# Reshaping a nanobody against coiled-coil-helix-coiled-coil-helix domain-containing protein 7

The surface this nanobody covers combines helices with a loop near the target's N-terminus, mixing aromatic and aliphatic side chains with several positive charges. The target is coiled-coil-helix-coiled-coil-helix domain-containing protein 7, from Laurasiatheria.

Target sequence: MPMVARRLRDPDINPCLSESDASTRCMDENNYDRERCSTYFLKYKNCRKFWNSIMVQRRQNGVTPSMPTAAERDEILGSMGKMPY

Starting nanobody: EVQLVESGGGLVQAGDSLRLSCTASGRTISDDDNAWFRQAPGKEREFVSVILGNGSLTDYADSVRGRFSISADSAKNTVYLQMNSLKPEDTAVYYCAVLLVINGLNLNPSQYIEHWGQGTQVTVSS

Computed backbone of the complex, before any changes:
């Protein structure tokens, strides 16, 4: 069985780990009832959408890595004054 | 209504290439985390490849790494799976899927699929 988990767990590659973990925790705690976890899935999707948009801008400008690292994401969020997702 | 429609399957010889397509309606693929799964006769559906929105992360099952390539075309709202150096062991129905969350791939993947496609048959003869 191939392992995707290692890349998924690297915060410099995958920006929405805490949102993803919260979503899977909700499912585990609620007998896999998706409707009870819909707000967690929505937060994950909004997180993905936000960082994907940042990544696209950086890619177009030749910035490497295009997906900001965990430290870079903290700086971007800190500059915004409120959570974009 | 959300639909994922796979195409491009068929019968080929070992060593051949095929390109699968998954076109979405009712949904914007570039916002999604998209995956391919496959199911051989008598076996459980297994992960093949994933692409996070706009190509931010791609990954592959070890059995296809180096031979298969996942990509997306936002303008056509389509995810592709390029399959090179096909082997009889790649014979399966291939399904595209939209993930609820990426971490589900390492847990119970079927519980974390928001939408499945209908599937397209790939048969690789020796």

All structures and changes in binding here come from computation, not experiment. Each round makes replacements in the baseline, the best binder so far. Numbering is sequential along each chain, with no antibody scheme.

## Round 1: p.Gly53Glu + p.Leu107Val

In the binder, CDR2's Gly53 grazes target Arg48 and Asn52, while CDR3's Leu107 rests on target Thr24. What do an added acid and a shorter side chain do?

Predicted affinity decreases. Glu53 forms a salt bridge with target Arg48 and a hydrogen bond with Asn52, but Val107 loses its contact, and binder Asp33 loses its hydrogen bond to target Tyr44. The losses may outweigh the new bonds.

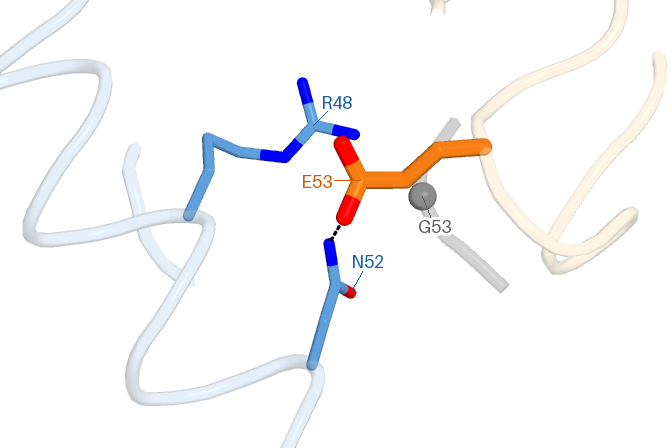
Gray marks the old side chain of p.Gly53Glu, orange the new, and blue target Arg48 and Asn52. Each close-up shows one of several predicted models, with close polar atoms joined by dashes; only those that persist from model to model count as bonds in the text.

## Round 2: p.Leu52Ile + p.Asn54Thr + p.Val98Tyr

Binder Leu52 and Asn54, in CDR2, lie against target Arg48 and Val56 respectively; Val98 has no lasting partner. How does this trio fare?

It comes out behind in the prediction. Ile52 still meets target Arg48, Tyr98 finds nothing, and Thr54 leaves Val56. That lost packing is one possible cause.

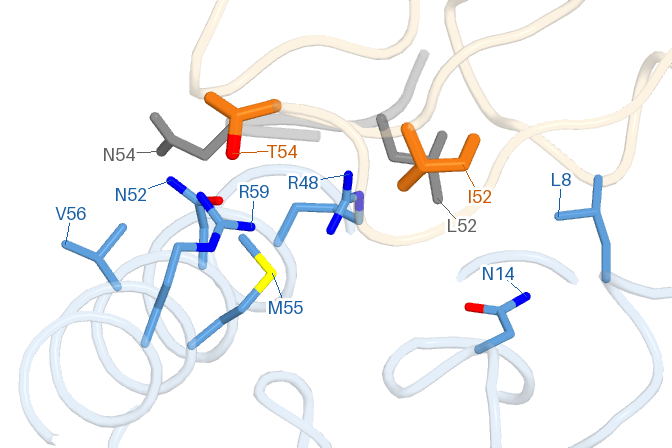
p.Asn54Thr and p.Leu52Ile near target Arg48, Asn52, Met55 and Val56.

## Round 3: p.Leu100Phe + p.Tyr112Ser

In CDR3, Leu100 contacts target Arg34 and Phe41, and Tyr112 covers target Thr24, Met27 and Tyr32. What happens when one position gains a ring and the other loses one?

Predicted affinity decreases. Phe100 keeps the same partners, but Ser112 has none, and backbone hydrogen bonds to target Tyr44 and Arg34 disappear. Serine is probably too small to cover the patch.

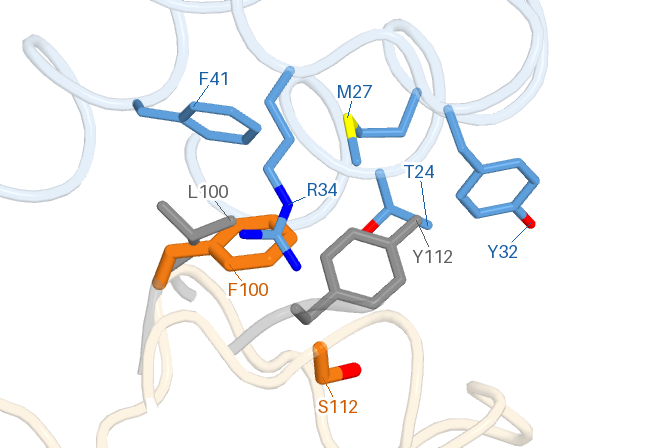
p.Leu100Phe and p.Tyr112Ser with target Thr24, Met27, Tyr32, Arg34 and Phe41.

## Round 4: p.Asp31Gln + p.Leu100Tyr + p.Tyr112Met

CDR1's Asp31 touches target Lys49, binder Leu100 meets target Arg34 and Phe41, and binder Tyr112 spans target Thr24, Met27 and Tyr32. What follows from changing all three?

The design falls far behind in the prediction. Gln31 loses contact, Tyr100 hydrogen-bonds to target Arg34, and Met112 retains Met27 and Tyr32. Backbone bonds from binder residues 102, 111 and 113 vanish, suggesting that CDR3 sits less well.

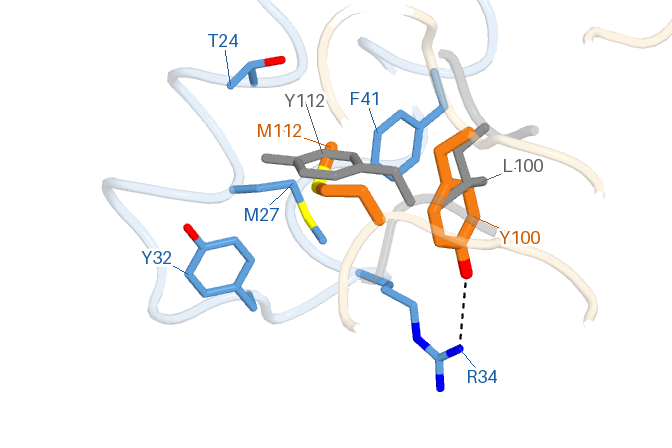
p.Tyr112Met and p.Leu100Tyr beside target Met27, Tyr32, Arg34 and Phe41.

## Round 5: p.Leu100Arg + p.Val101Leu + p.Gly104Phe

Binder Leu100 leans on target Arg34 and Phe41, binder Val101 on target Phe41 and Tyr44, and binder Gly104 skims target Thr24. How does a bulkier CDR3 do?

Predicted affinity decreases sharply. Leu101 additionally reaches target Ser20 and Ser23, but Phe104 finds no stable partner, and Arg100 brings positive charge beside target Arg34. Repulsion there plausibly contributes.

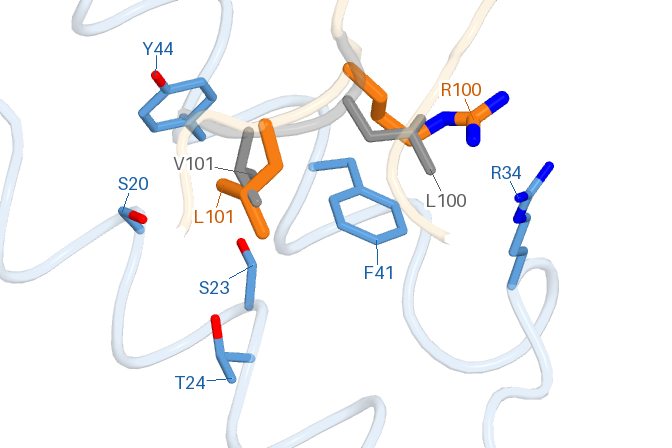
p.Val101Leu and p.Leu100Arg among target Ser20, Ser23, Arg34, Phe41 and Tyr44.

## Round 6: p.Leu52Phe + p.Tyr112Lys

Binder Leu52 contacts target Arg48, and binder Tyr112 lies over target Thr24, Met27 and Tyr32. How do a ring and a lysine compare?

They come out behind in the prediction. Phe52 turns to target Val4 and Leu8, while Lys112 makes no steady contact. A charged tip probably suits that largely nonpolar patch poorly.

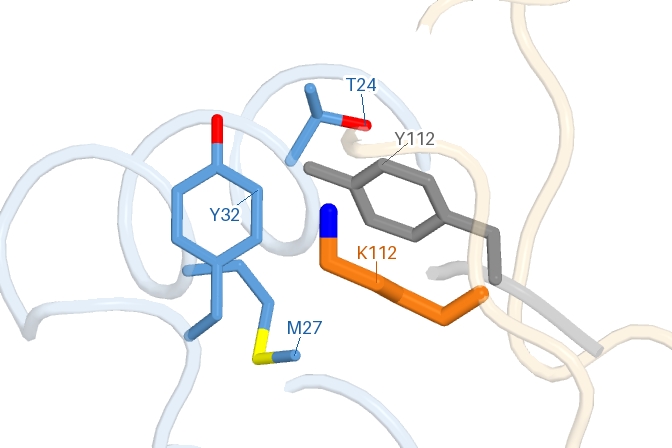
p.Tyr112Lys with target Thr24, Met27 and Tyr32.

## Round 7: p.Asp33Tyr + p.Tyr112Ser

CDR1's Asp33 hydrogen-bonds to target Tyr44 and pairs with Arg48; binder Tyr112 covers target Thr24, Met27 and Tyr32. What if both change?

Predicted affinity decreases steeply. Tyr33 bonds to target Asn14 and rests on Arg48, giving up the aspartate's polar links. Ser112 again disengages, and binder residues 101 and 102 lose contacts with target Tyr44. Disturbing both regions probably compounds the cost.

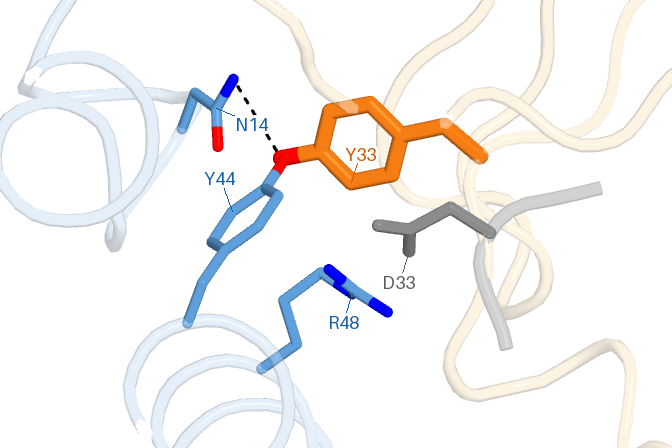
p.Asp33Tyr near target Asn14, Tyr44 and Arg48.

## Round 8: p.Asp31Tyr + p.Asn106Arg

Binder Asp31 touches target Lys49, and CDR3's Asn106 hydrogen-bonds to the backbone of target Ala5. What do larger side chains bring?

Predicted affinity is essentially unchanged. Tyr31 still touches target Lys49, while Arg106 lies against target Arg9 despite their like charges. Neither original side chain seems essential here. The starting design remains the baseline.

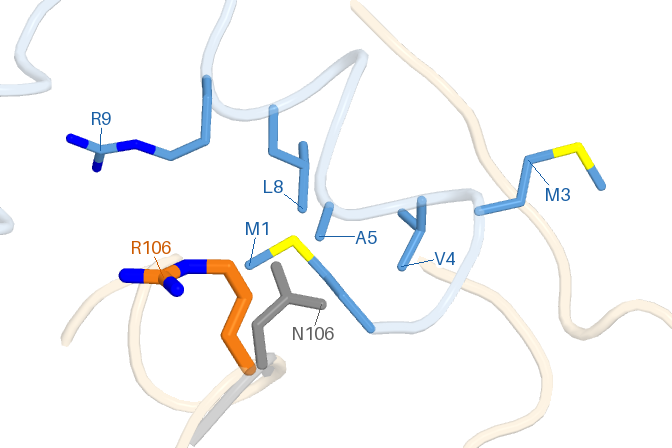
p.Asn106Arg beside target Val4, Ala5, Leu8 and Arg9.

## Round 9: p.Asp32Glu + p.Leu52Thr + p.Ile102Val

Binder Asp32 pairs with target Lys45, and binder Leu52 meets target Arg48. CDR3's Ile102 contacts target Leu8 and Tyr44, bonding to the latter through its backbone. Do these replacements matter?

The prediction comes out about level, so none is kept. Glu32 preserves the salt bridge, Thr52 hydrogen-bonds to target Arg48, and Val102 retains Leu8 and the backbone bond. Keeping most partners probably explains the tie.

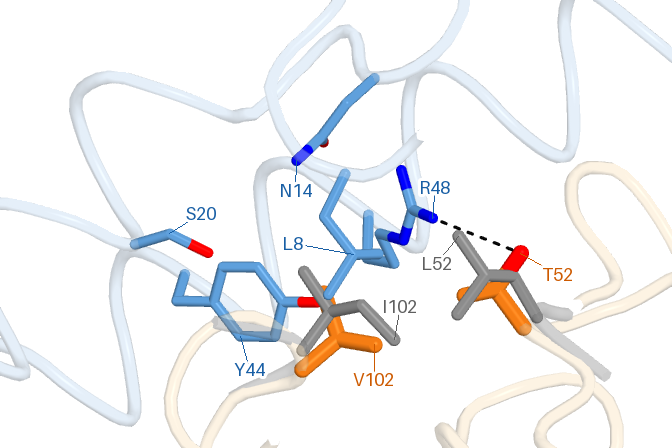
p.Ile102Val and p.Leu52Thr with target Leu8, Tyr44 and Arg48.

## Round 10: p.Ser56Asp + p.Leu105Ser

CDR2's Ser56 hydrogen-bonds to target Arg48 and touches Met55; CDR3's Leu105 only brushes target Val4. What do an acid and a small polar residue change?

Predicted affinity increases, and this pair enters the baseline. Asp56 keeps target Met55, forms a salt bridge with Arg59 and hydrogen-bonds to Ser66. Ser105 remains peripheral, while binder Asp59 gains a bond to target Arg6's backbone. Charge pairing is a plausible reason, though neither replacement is tested alone.

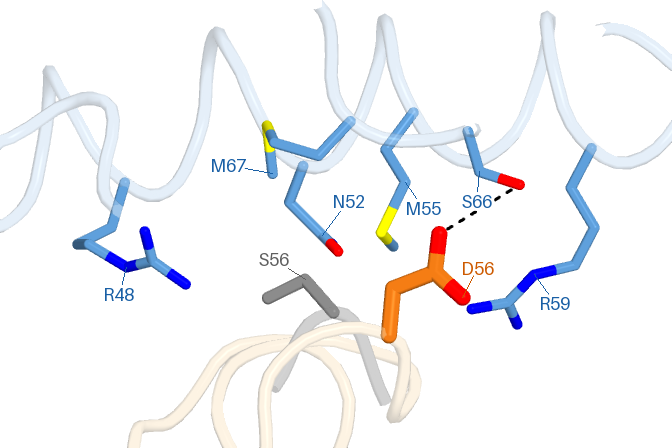
p.Ser56Asp among target Arg48, Met55, Arg59 and Ser66.

## Round 11: p.Gly53Glu + p.Gly104Pro + p.Leu107Val

Binder Gly53 grazes target Arg48 and Asn52, binder Gly104 now shares a backbone hydrogen bond with target Ala5, and binder Leu107 touches target Thr24. How does this combination fare?

It comes out behind in the prediction. Glu53 again pairs with target Arg48, but Pro104, which lacks a backbone NH, loses the Ala5 bond, and Val107 leaves Thr24. As in round 1, the salt bridge apparently cannot offset the losses.

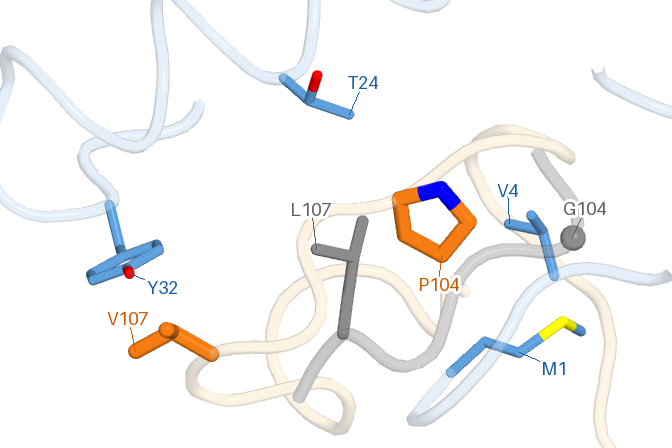
p.Gly104Pro and p.Leu107Val near target Val4, Thr24 and Tyr32, with the old binder overlaid on the new pose.

## Round 12: p.Leu52Val + p.Asn103His + p.Asn108Lys

Binder Leu52 meets target Arg48. In CDR3, Asn103 touches target Ser20 and hydrogen-bonds to Arg9, Asp21 and Thr24, while Asn108 skims target Tyr32. What happens on replacing them?

Predicted affinity decreases. Val52 keeps target Arg48 and Lys108 settles on Tyr32, but His103 merely rests on Thr24. Asparagine's compact amide, both donor and acceptor, probably fits this polar site better.

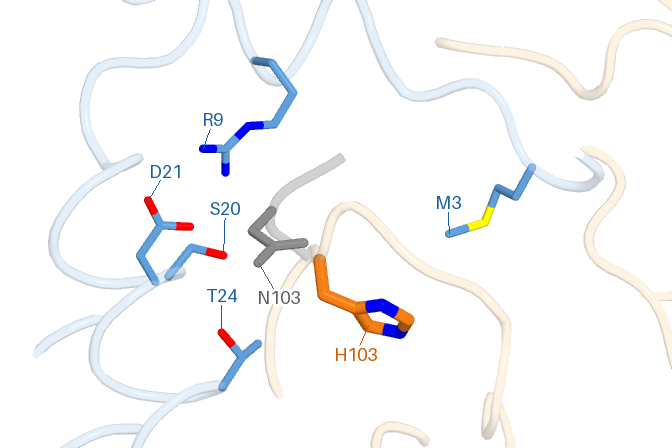
p.Asn103His with target Arg9, Ser20, Asp21 and Thr24.

## Round 13: p.Asn106Arg + p.Gln111Arg

Binder Asn106 now touches target Pro2 and Val4. CDR3's Gln111 rests on target Tyr32, its backbone bonded to Arg34. What do two arginines do?

The pair comes out behind in the prediction. Arg106 has no steady partner, and Arg111 keeps target Tyr32 but loses the backbone bond. Lost packing at 106 may matter, although arginine there is tolerated in round 8's different setting.

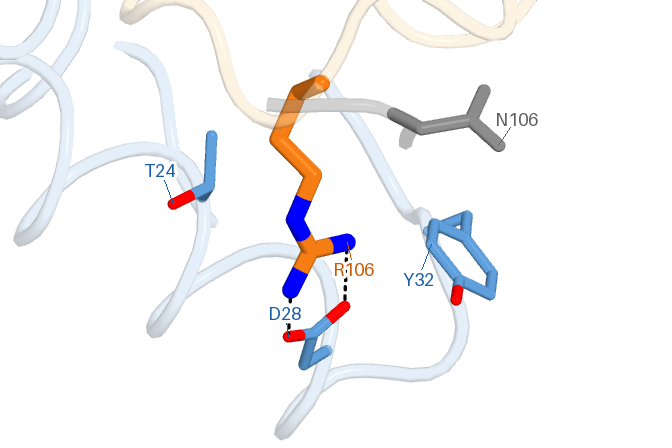
p.Asn106Arg with target Thr24, Asp28 and Tyr32, the old binder superposed on the new pose.

## Round 14: p.Asn103Asp + p.Tyr112Arg

Binder Asn103 bonds to target Arg9, Asp21 and Thr24, and binder Tyr112 covers target Thr24, Met27 and Tyr32. What is the effect of charging both positions?

Predicted affinity decreases greatly. Asp103 pairs with target Arg9 but sits close to the like-charged Asp21, and Arg112 abandons its patch. Repulsion and lost packing probably add up.

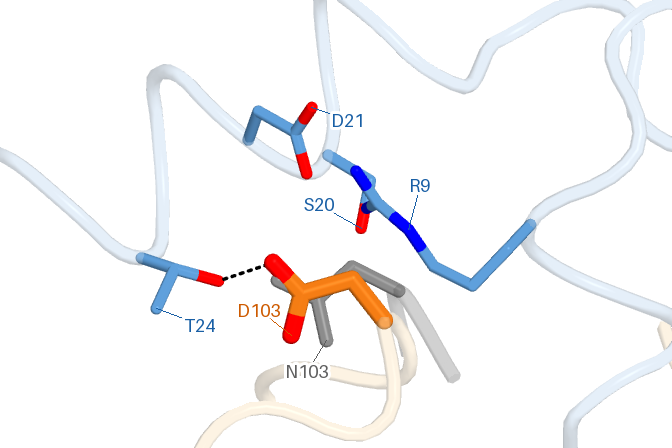
p.Asn103Asp among target Arg9, Ser20, Asp21 and Thr24.

## Round 15: p.Ile102Phe + p.Gly104Pro + p.Gln111Arg

Binder Ile102 touches target Leu8, binder Gly104 bonds to target Ala5's backbone, and binder Gln111 engages target Tyr32 and Arg34. How do these replacements work together?

They come out ahead in the prediction and join the baseline. Phe102 contacts target Ala5 and Leu8, its backbone bonding to Tyr44. Pro104 nestles against target Leu8, Arg9 and Leu17, and Arg111 keeps Tyr32.

Better nonpolar packing around target Leu8 is the likely reason. Pro104 and Arg111 each appear in an earlier losing design, so context seems important, and no single replacement can take the credit.

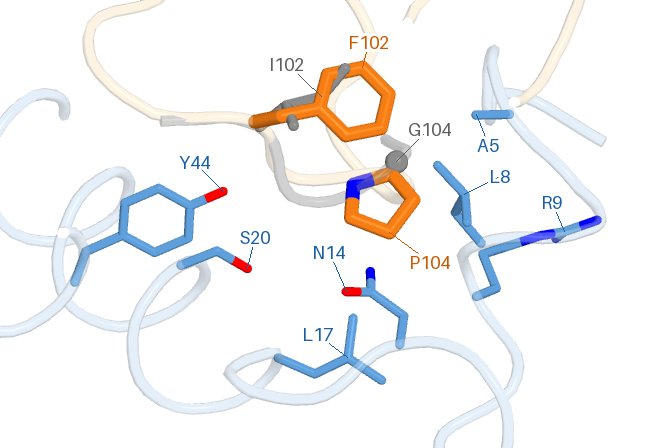
p.Gly104Pro and p.Ile102Phe beside target Ala5, Leu8, Arg9, Leu17 and Tyr44.

## Round 16: p.Leu52Val + p.Val101Pro

Binder Leu52 now touches target Leu8 and Arg48, while binder Val101 contacts target Ser20, Ser23, Phe41 and Tyr44. What do a shorter side chain and another proline do?

Predicted affinity decreases. Val52 loses target Leu8. Pro101 keeps its partners, but neighboring Phe102 loses target Ala5 and its bond to Tyr44, perhaps because proline constrains the loop's backbone.

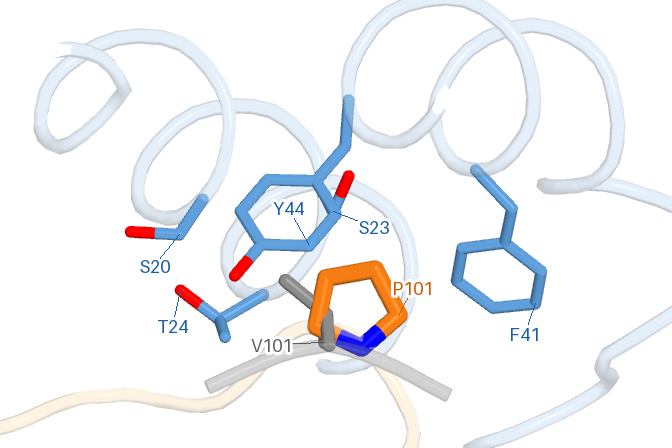
p.Val101Pro among target Ser20, Ser23, Phe41 and Tyr44.

## Round 17: p.Asp33Leu + p.Leu99Gly + p.Phe102Arg

Binder Asp33 hydrogen-bonds to target Tyr44, binder Leu99 grazes target Lys45, and binder Phe102 lies against target Ala5 and Leu8. How does the interface respond?

This design comes out far behind in the prediction, and its pose shifts. Leu33 trades target Tyr44 for Leu8, Gly99 makes no contact, and Arg102 approaches target Arg48. Binder Asp59 loses bonds to target Arg6 and Arg7. Like charges and lost packing probably unsettle the binder.

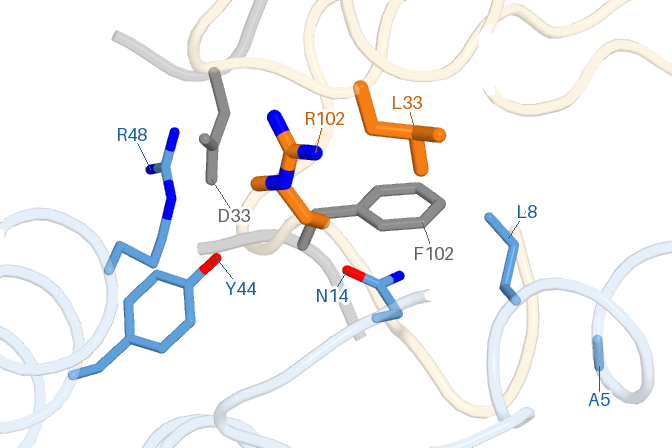
p.Phe102Arg and p.Asp33Leu with target Ala5, Leu8, Asn14, Tyr44 and Arg48.

## Round 18: p.Tyr112Leu + p.Glu114Asp

Binder Tyr112 covers target Thr24, Met27 and Tyr32 and now hydrogen-bonds to Asp28; CDR3's Glu114 pairs with target Lys45. What happens when both shrink?

Predicted affinity barely moves, and the baseline stays. Leu112 retains target Met27 and Tyr32, while Asp114 pairs with Arg34 instead. Leucine apparently supplies enough packing. Methionine keeps the same partners in round 4, so the companion replacements may explain that round's large drop.

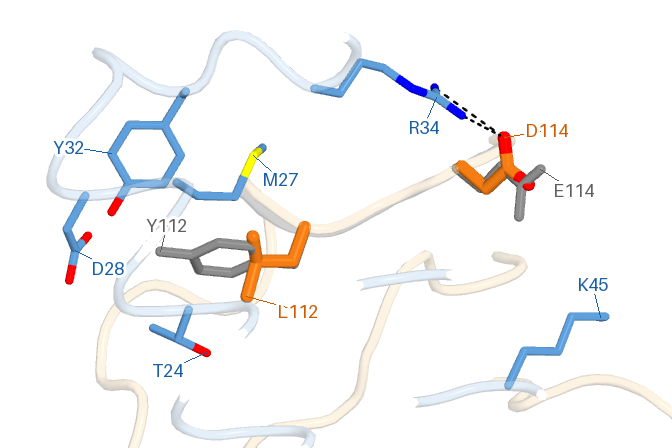
p.Tyr112Leu and p.Glu114Asp near target Met27, Asp28, Tyr32, Arg34 and Lys45.

## Round 19: p.Ser105Ala + p.Tyr112Leu

Binder Ser105 brushes target Met3 and Arg9, and binder Tyr112 engages target Thr24, Met27, Asp28 and Tyr32. What does removing both hydroxyls do?

The prediction is roughly even, leaving the baseline in place. Ala105 has no lasting contact, and Leu112 again holds target Met27 and Tyr32. Neither hydroxyl appears necessary.

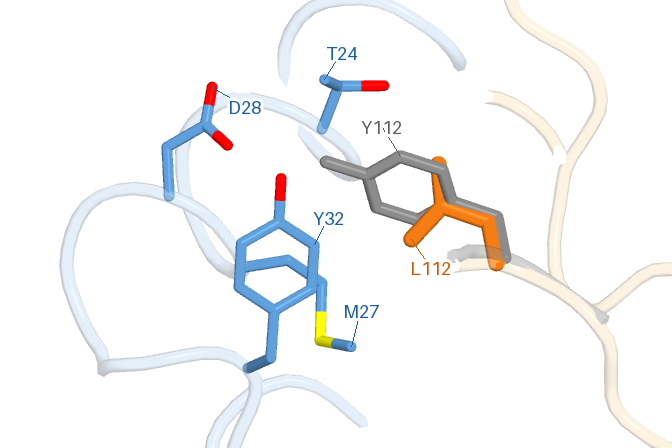
p.Tyr112Leu with target Thr24, Met27, Asp28 and Tyr32.

## The resulting design

The best design overall is that of round 15, carrying p.Ser56Asp + p.Ile102Phe + p.Gly104Pro + p.Leu105Ser + p.Gln111Arg. It comes out ahead of the start in the prediction, with a confidently modelled interface.

Final nanobody: EVQLVESGGGLVQAGDSLRLSCTASGRTISDDDNAWFRQAPGKEREFVSVILGNGDLTDYADSVRGRFSISADSAKNTVYLQMNSLKPEDTAVYYCAVLLVFNPSNLNPSRYIEHWGQGTQVTVSS

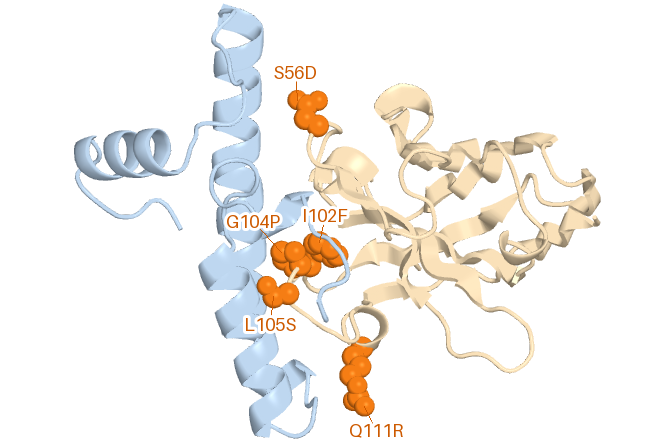
The final complex, with the target pale blue, the binder pale orange and the changed side chains as orange spheres.

## What this target wants from a binder

The predictions favor a largely nonpolar CDR3 core. Binder Leu100 and Val101 cover target Phe41, while Phe102 and Pro104 together enclose target Leu8. Binder position 112 does best with tyrosine or leucine against target Met27 and Tyr32, and position 103 with a neutral asparagine bonding to target Asp21 and Thr24.

Around that core, they favor well-placed acids: binder Asp33 at target Tyr44, Asp56 at target Arg59, and an acid at 114 near target Lys45 or Arg34. Binder Asp59, never replaced, holds the target backbone from Arg6 to Leu8. Binder position 105 accepts either serine or alanine.

Predicted affinity is lower in designs that put arginine at binder positions 100 or 102, aspartate or histidine at 103, serine or a positive charge at 112, or proline at 101, and in those that remove Asp33. All of these come with other replacements, so individual blame is uncertain. A new salt bridge, as with binder Glu53, is not enough to raise predicted affinity when existing packing and hydrogen bonds are lost.